Q: The target is a bacterial protein, restriction system protein Mrr-like N-terminal domain-containing protein: MTDSPDWTWQDGWILMSLFLAHGESGAALHEIIAMADATNHAIPTPKELNSAFTKFTQRDLVEVIDERYVLAAEHLPGIKKAHDGRGGLFKSSDKGCKWLSKANLTLSNDRVIELSDTEVTAAYWQYRKESEQRKPR

The starting design is a 63-residue minibinder: MYNSEKYQELMEKLDDLVEEYKKTGDKEKSIEKLEKILKEYADDIDKAPESALYDLFLKMIDQ

Computed backbone of the complex, before any changes:
């Protein structure tokens, strides 16, 4: 049964951050936070992350495997096309929100993502730690 | 959304550099220009680590 949640700008931001961080095995939370900071100069809150990831997971857009967020392979080409569309990097999050609004994703489960403040803070520190280790310049 | 005029300028310069790379194919020179851009904006991006923007650029040119 199709469900049309209220997709927000923050959902688009988190989707595109995951997409940009996404490697062969998806992305860890700290990698997603790094791309969110790079594209919007801000750190997503636990509330924003939990809302987006819950909606993504319930519609089989994202699966969490070994603490990595994996985008469904069937959606990767469409998300890439949306990201590469008009507006460049500055409009990345807007393009993500638009893609979500048009994707007609089907609600298929009731799983919930519940990252704590501590888990998000730890991921932020991991991102900062890795950034400092890469810049002996 | 963080709407600093300087951050929008930075994003536009990154977009332009990706397009320049697509025309030249010169990765080493594009990275040199990226490093100059990041230094130019260092005071405006002190909350977004240089390495995250570097990785973003590499992702975009990898297609």
């Amino acid at each position: 049964m199709t469900d049309s949640p209220d997709w927000t700008w923050q959902d688009g931001w988190i989707l595109m951050s995951l997409f940009l961080a996404h490697g062969e095995s998806g992305a860890a939370l700290h990698e997603i936070i790094a791309m969110a900071d790079a594209t919007n100069h801000a750190i997503p809150t636990p509330k924003e992350l939990n809302s987006a990831f819950t909606k993504f997971t319930q519609r089989d857009l994202v699966e969490v495997i070994d603490e990595r967020y994996v985008l469904a392979a069937e959606h990767l080409p469409g998300i890439k096309k949306a990201h590469d569309g008009r507006g460049g990097l500055f409009k990345s999050s807007d393009k993500g929100c638009k893609w979500l609004s048009k994707a007609n994703l089907t609600l298929s489960n009731d799983r919930v993502i519940e990252l704590s403040d501590t888990e998000v803070t730890a991921a932020y520190w991991q991102y900062r730690k890795e950034s400092e280790q890469r810049k002996p310049r | 959304m963080y709407n600093s005029e300087k951050y929008q300028e930075l994003m536009e310069k990154l977009d332009d550099l990706v397009e320049e790379y697509k025309k030249t194919g010169d990765k080493e020179k594009s990275i040199e220009k990226l490093e100059k851009i990041l230094k130019e904006y260092a005071d405006d991006i002190d909350k977004a680590p240089e390495s995250a923007l570097y990785d973003l650029f590499l992702k975009m040119i990898d297609q």

Where do they meet?

A: Binder helix 1 lies against the target's Leu89 and Phe90 loop and reaches Ala38 and His41. Binder helix 3 covers the target's Leu20, Ala34, Met35 and Ala38, and extends to Tyr127, Ser131 and Arg134. All structures and outcomes here are computed predictions, plausible but unverified by measurement.

Q: What does M1E+K47H do?

A: Predicted binding is about the same, so the starting design remains the incumbent. Glu1 gives up the terminal methionine's contacts with target Trp9 and Asn40, and binder Tyr2 leaves target His41. In helix 3, His47 rests against that histidine as lysine did. The lost contacts seem dispensable.

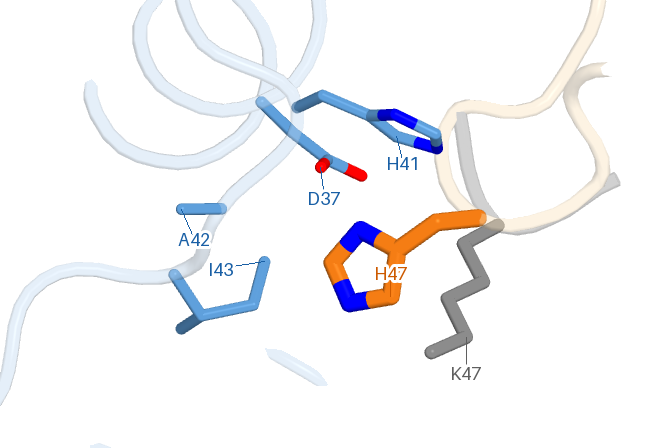
K47H, with the old side chain gray, the new one orange, and target Asp37, His41, Ala42 and Ile43 blue. Here and below, any dashes link polar atoms that lie close in one sampled model; the description keeps to bonds found in a majority of the models.

Q: And Y2L+L14F?

A: This variant is expected to be a weaker binder. Leu2 loses the tyrosine's contact with target His41, while Phe14 in helix 1 still meets target Leu89. Binder Ala52 and Met60 separate from target Tyr127 and Leu89, perhaps because the larger ring disturbs the fit.

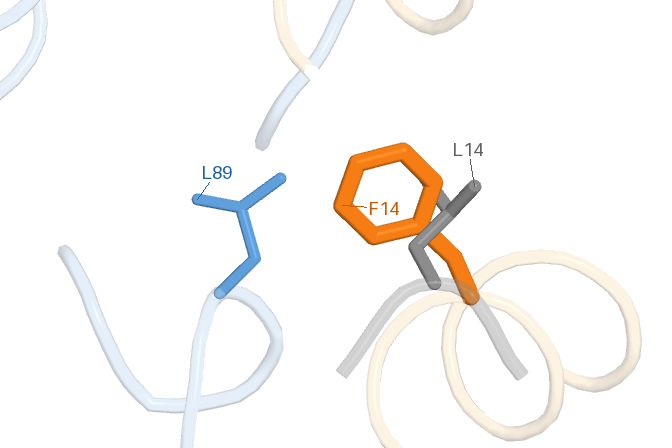
L14F beside target Leu89.

Q: How about Q8K+S51Y?

A: Expected binding hardly moves, and neither change is kept. Lys8 in helix 1 lies against target Phe90 as glutamine did. In helix 3, Tyr51 trades a hydrogen bond to target Ser131 for added packing on Arg134, possibly an even exchange.

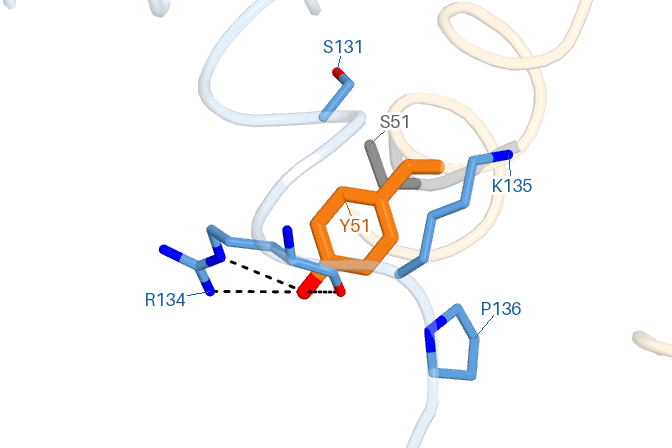
S51Y near target Ser131, Arg134, Lys135 and Pro136.

Q: What about S51Q+L53K, both in helix 3?

A: A far weaker binder is predicted, with no reliable placement on the target. In the incumbent, Ser51 hydrogen-bonds to target Ser131 and Leu53 covers target Ala38. Burying a charge against that alanine could be costly, though the two changes cannot be separated.

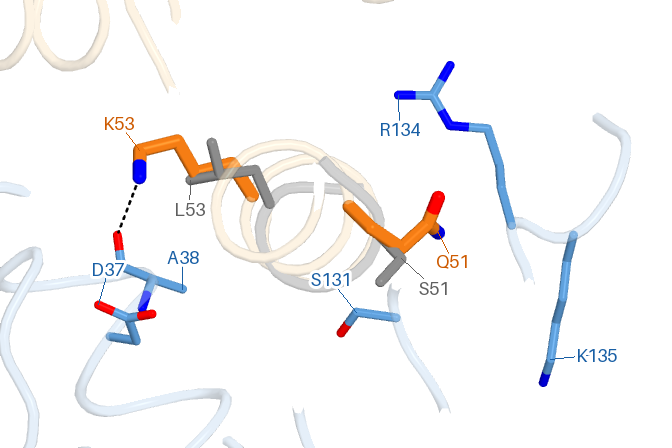
S51Q+L53K with target Asp37, Ala38, Ser131 and Arg134.

Q: How does Q8D+D55M fare?

A: It is expected to bind more weakly. Binder Asp55 in helix 3 forms a salt bridge with target Arg134, whereas uncharged methionine only grazes target Met35. Asp8 still meets target Phe90, but binder Met11 no longer does. The missing charge pair is one likely cause.

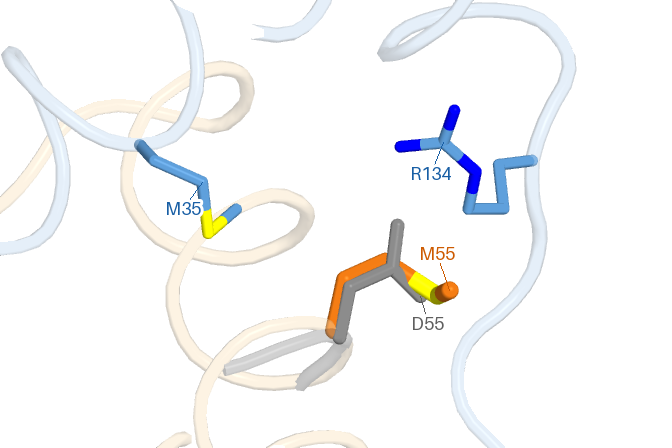
D55M with target Met35 and Arg134.

Q: And L53N+K59L?

A: The prediction is a much weaker binder. Asn53 still touches target Ala38, but sets a polar amide against a methyl group. Farther along helix 3, Leu59 replaces lysine's hydrogen bond to the target's His22 backbone with packing on His22 and Met35. Either change could be responsible.

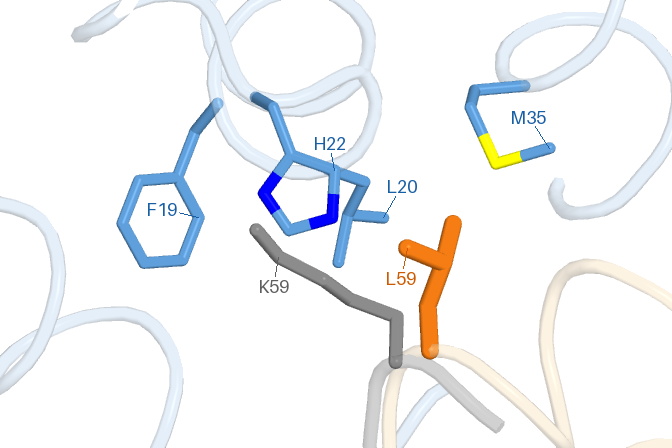
K59L among target Phe19, Leu20, His22 and Met35.

Q: What comes of M11R+L56A?

A: Binding is expected to weaken. Binder Leu56 in helix 3 nestles among target Leu20, Met35, Thr39 and Leu89, and alanine reaches only Met35 and Leu89. In helix 1, Arg11 keeps target Phe90 but loses Leu89. The binder shifts, plausibly because both changes remove hydrophobic support from the same patch.

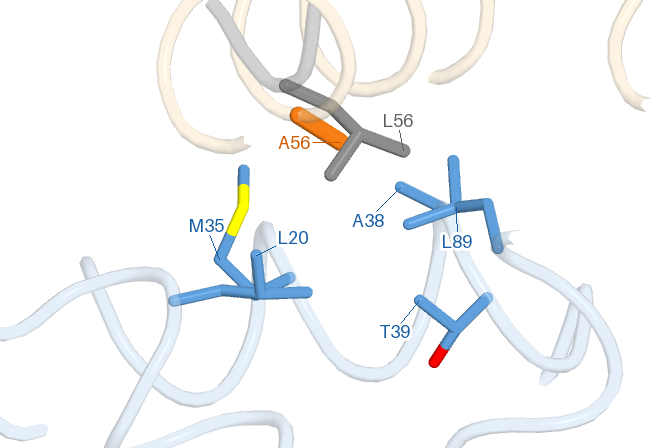
L56A with target Leu20, Met35, Ala38, Thr39 and Leu89.

Q: What about P49F+A52E in helix 3?

A: That is expected to be a far weaker binder. Position 49 moves from target Tyr127 and Ser131 to Asp37, Ala38 and His41. Glu52 keeps alanine's contacts with target Ala34 and Tyr127, adding a hydrogen bond to Ser131 and a salt bridge with Arg134. Those gains do not explain the result. Crowding or partial burial of the charge might, and binder Met11 and Leu14 each lose a contact with the target loop.

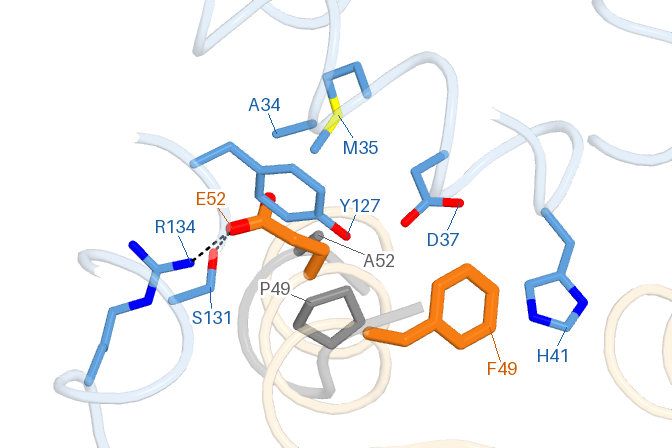
P49F+A52E near target Ala34, Asp37, His41, Tyr127, Ser131 and Arg134.

Q: And E50F+S51N?

A: It comes out as a weaker binder in the predictions. Neither side chain at binder position 50 holds a steady target contact, and Asn51 hydrogen-bonds to the backbone of target Ser131 without serine's packing. Leaving a phenylalanine exposed may be unfavorable, but the contacts offer no clear cause.

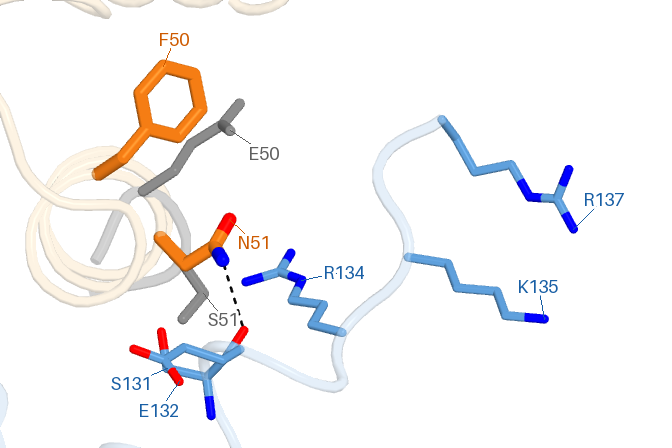
E50F+S51N with target Ser131, Glu132, Arg134 and Arg137.

Q: What does I45Q+L56Y give?

A: Much weaker binding is expected, and the variant has no dependable bound arrangement. The incumbent's Ile45, in a loop, only brushes target His41, while its Leu56 fills the hydrophobic patch. Tyrosine may be too bulky there, or losing isoleucine may unsettle the binder's own fold.

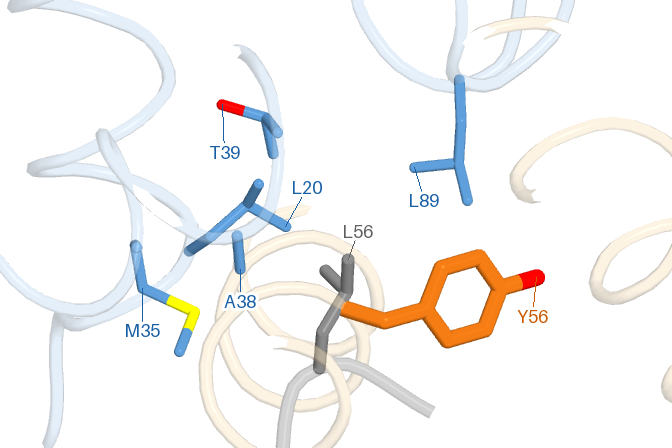
L56Y laid onto the incumbent's pose, with target Leu20, Met35, Ala38, Thr39 and Leu89.

Q: How about Q8K+M60L?

A: This is expected to be a stronger binder, and it becomes the incumbent. Lys8 and Leu60 keep their predecessors' partners, target Phe90 and Leu89, and binder Tyr7 gains target Asn40. Q8K also appears in a neutral variant, which hints that branched leucine in helix 3 fits better than flexible methionine, but nothing isolates it.

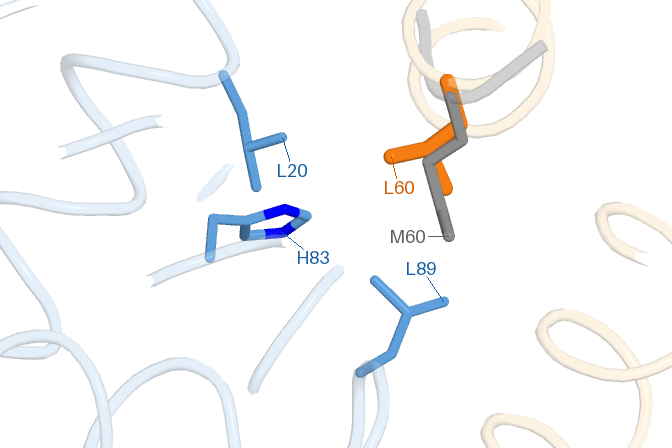
M60L near target Leu20, His83 and Leu89.

Q: And A48P+P49L?

A: Predicted binding strengthens, so both changes carry forward. Pro48 retains alanine's backbone hydrogen bond to target Tyr127 and its packing on Tyr127 and Arg128, and adds Ser131. The incumbent's Pro49 only skims the target, whereas Leu49 rests on target Asp37 and His41 and hydrogen-bonds through its backbone to Tyr127. Moving the proline frees a backbone amide and may still steady the start of helix 3.

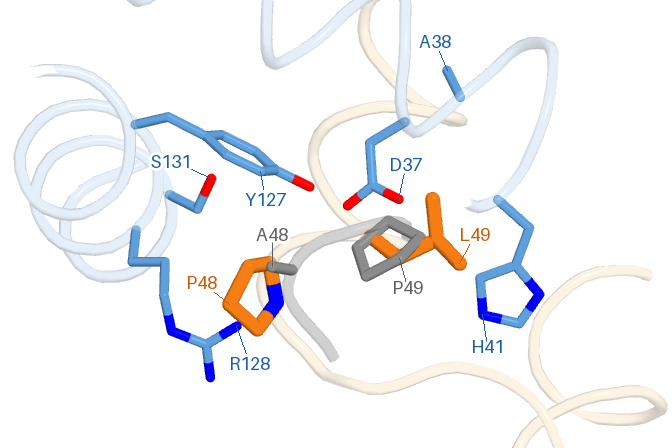
A48P+P49L with target Asp37, His41, Tyr127, Arg128 and Ser131.

Q: What happens with Y54G+L56Y?

A: A weaker binder is expected. Gly54 loses tyrosine's packing on target Pro136 and its hydrogen bond to the Arg137 backbone, and glycine tends to loosen helices. Tyr56 hydrogen-bonds to target His83 but leaves Met35, while binder Leu14 loses target Leu89. The new bond apparently cannot offset these losses.

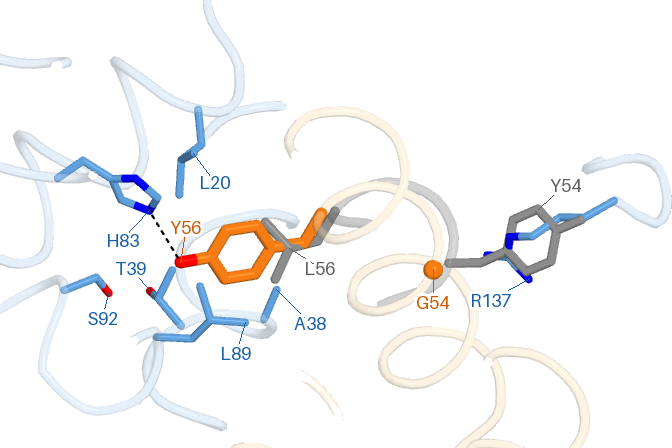
Y54G+L56Y near target Leu20, Thr39, His83, Leu89 and Arg137.

Q: What about M11L+S51D?

A: The variant is expected to be a stronger binder and takes over as incumbent. Leu11 covers target Leu89 and Phe90 as methionine did. Where the incumbent's Ser51 hydrogen-bonds to target Arg134, Asp51 forms salt bridges with Arg134 and Arg137 and a hydrogen bond to Ser131. Binder Glu35 also pairs with target Arg137. Matching this positive patch probably helps, although Leu11 may contribute.

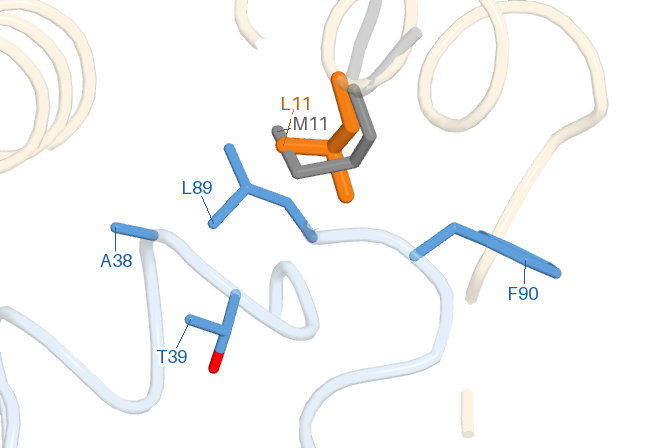
M11L with target Ala38, Thr39, Leu89 and Phe90.

Q: And L56I+L60F?

A: Modelled binding is weaker. Ile56 keeps target Met35 and Leu89 but exchanges Leu20 for Phe90. Phe60 stays on target Leu89, while binder Leu11 and Leu14 come off it. Both replacements are hydrophobic, so shape seems to matter here as well.

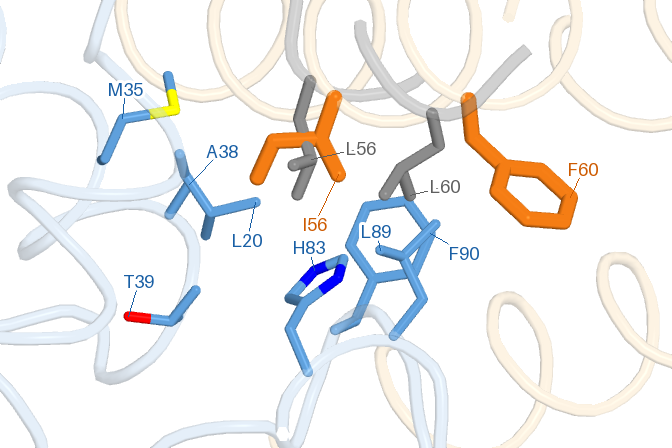
L56I+L60F among target Leu20, Met35, His83, Leu89 and Phe90.

Q: How does D44E+A52V do?

A: It is expected to be a far weaker binder, and no trustworthy pose emerges. The incumbent's Asp44 in helix 2 scarcely reaches target His41, while its Ala52 sits against target Ala34 and Tyr127. Valine may not fit that space, which would agree with the Glu52 variant, though neither is tested alone.

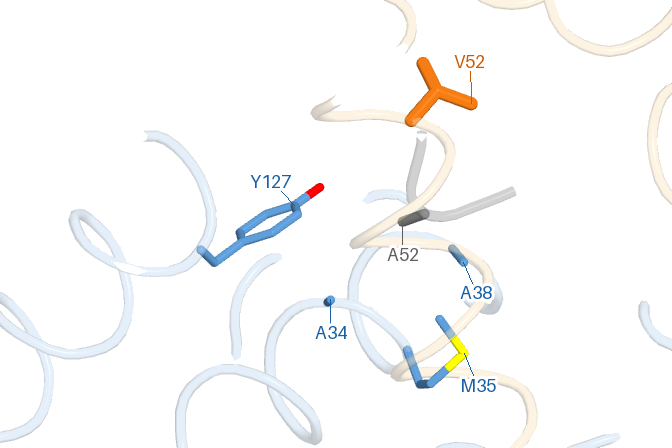
A52V laid onto the incumbent's pose, with target Ala34, Met35, Ala38 and Tyr127.

Q: Which design is best overall?

A: The one carrying Q8K+M11L+A48P+P49L+S51D+M60L: MYNSEKYKELLEKLDDLVEEYKKTGDKEKSIEKLEKILKEYADDIDKPLEDALYDLFLKLIDQ

It is expected to be a far stronger binder than the start, and its interface is predicted with confidence.

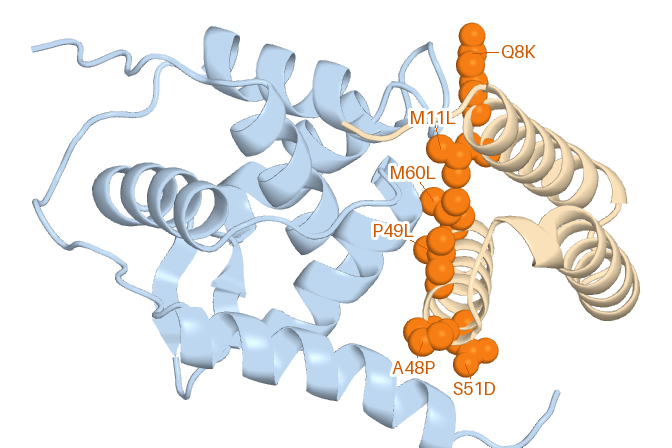
The final complex, with the target pale blue, the binder pale orange and side chains that differ from the start as orange spheres.

Q: So what does this target want from a binder?

A: The predictions favor a closely fitted hydrophobic center: binder leucines at 11, 14, 56 and 60 around target Leu89, Leu53 and Tyr7 over target Ala38, and a small Ala52 against target Ala34 and Tyr127. They also favor binder Pro48 and Leu49, whose backbones bond to target Tyr127, and aspartates at binder positions 51 and 55 facing the target's arginines, with Lys59 reaching the backbone of target His22.

The changes come in pairs, so individual roles are inferred. Still, the predictions argue against enlarging binder position 52, making 53 polar, removing the charge at 55, or replacing Leu56 with something smaller, bulkier or differently branched.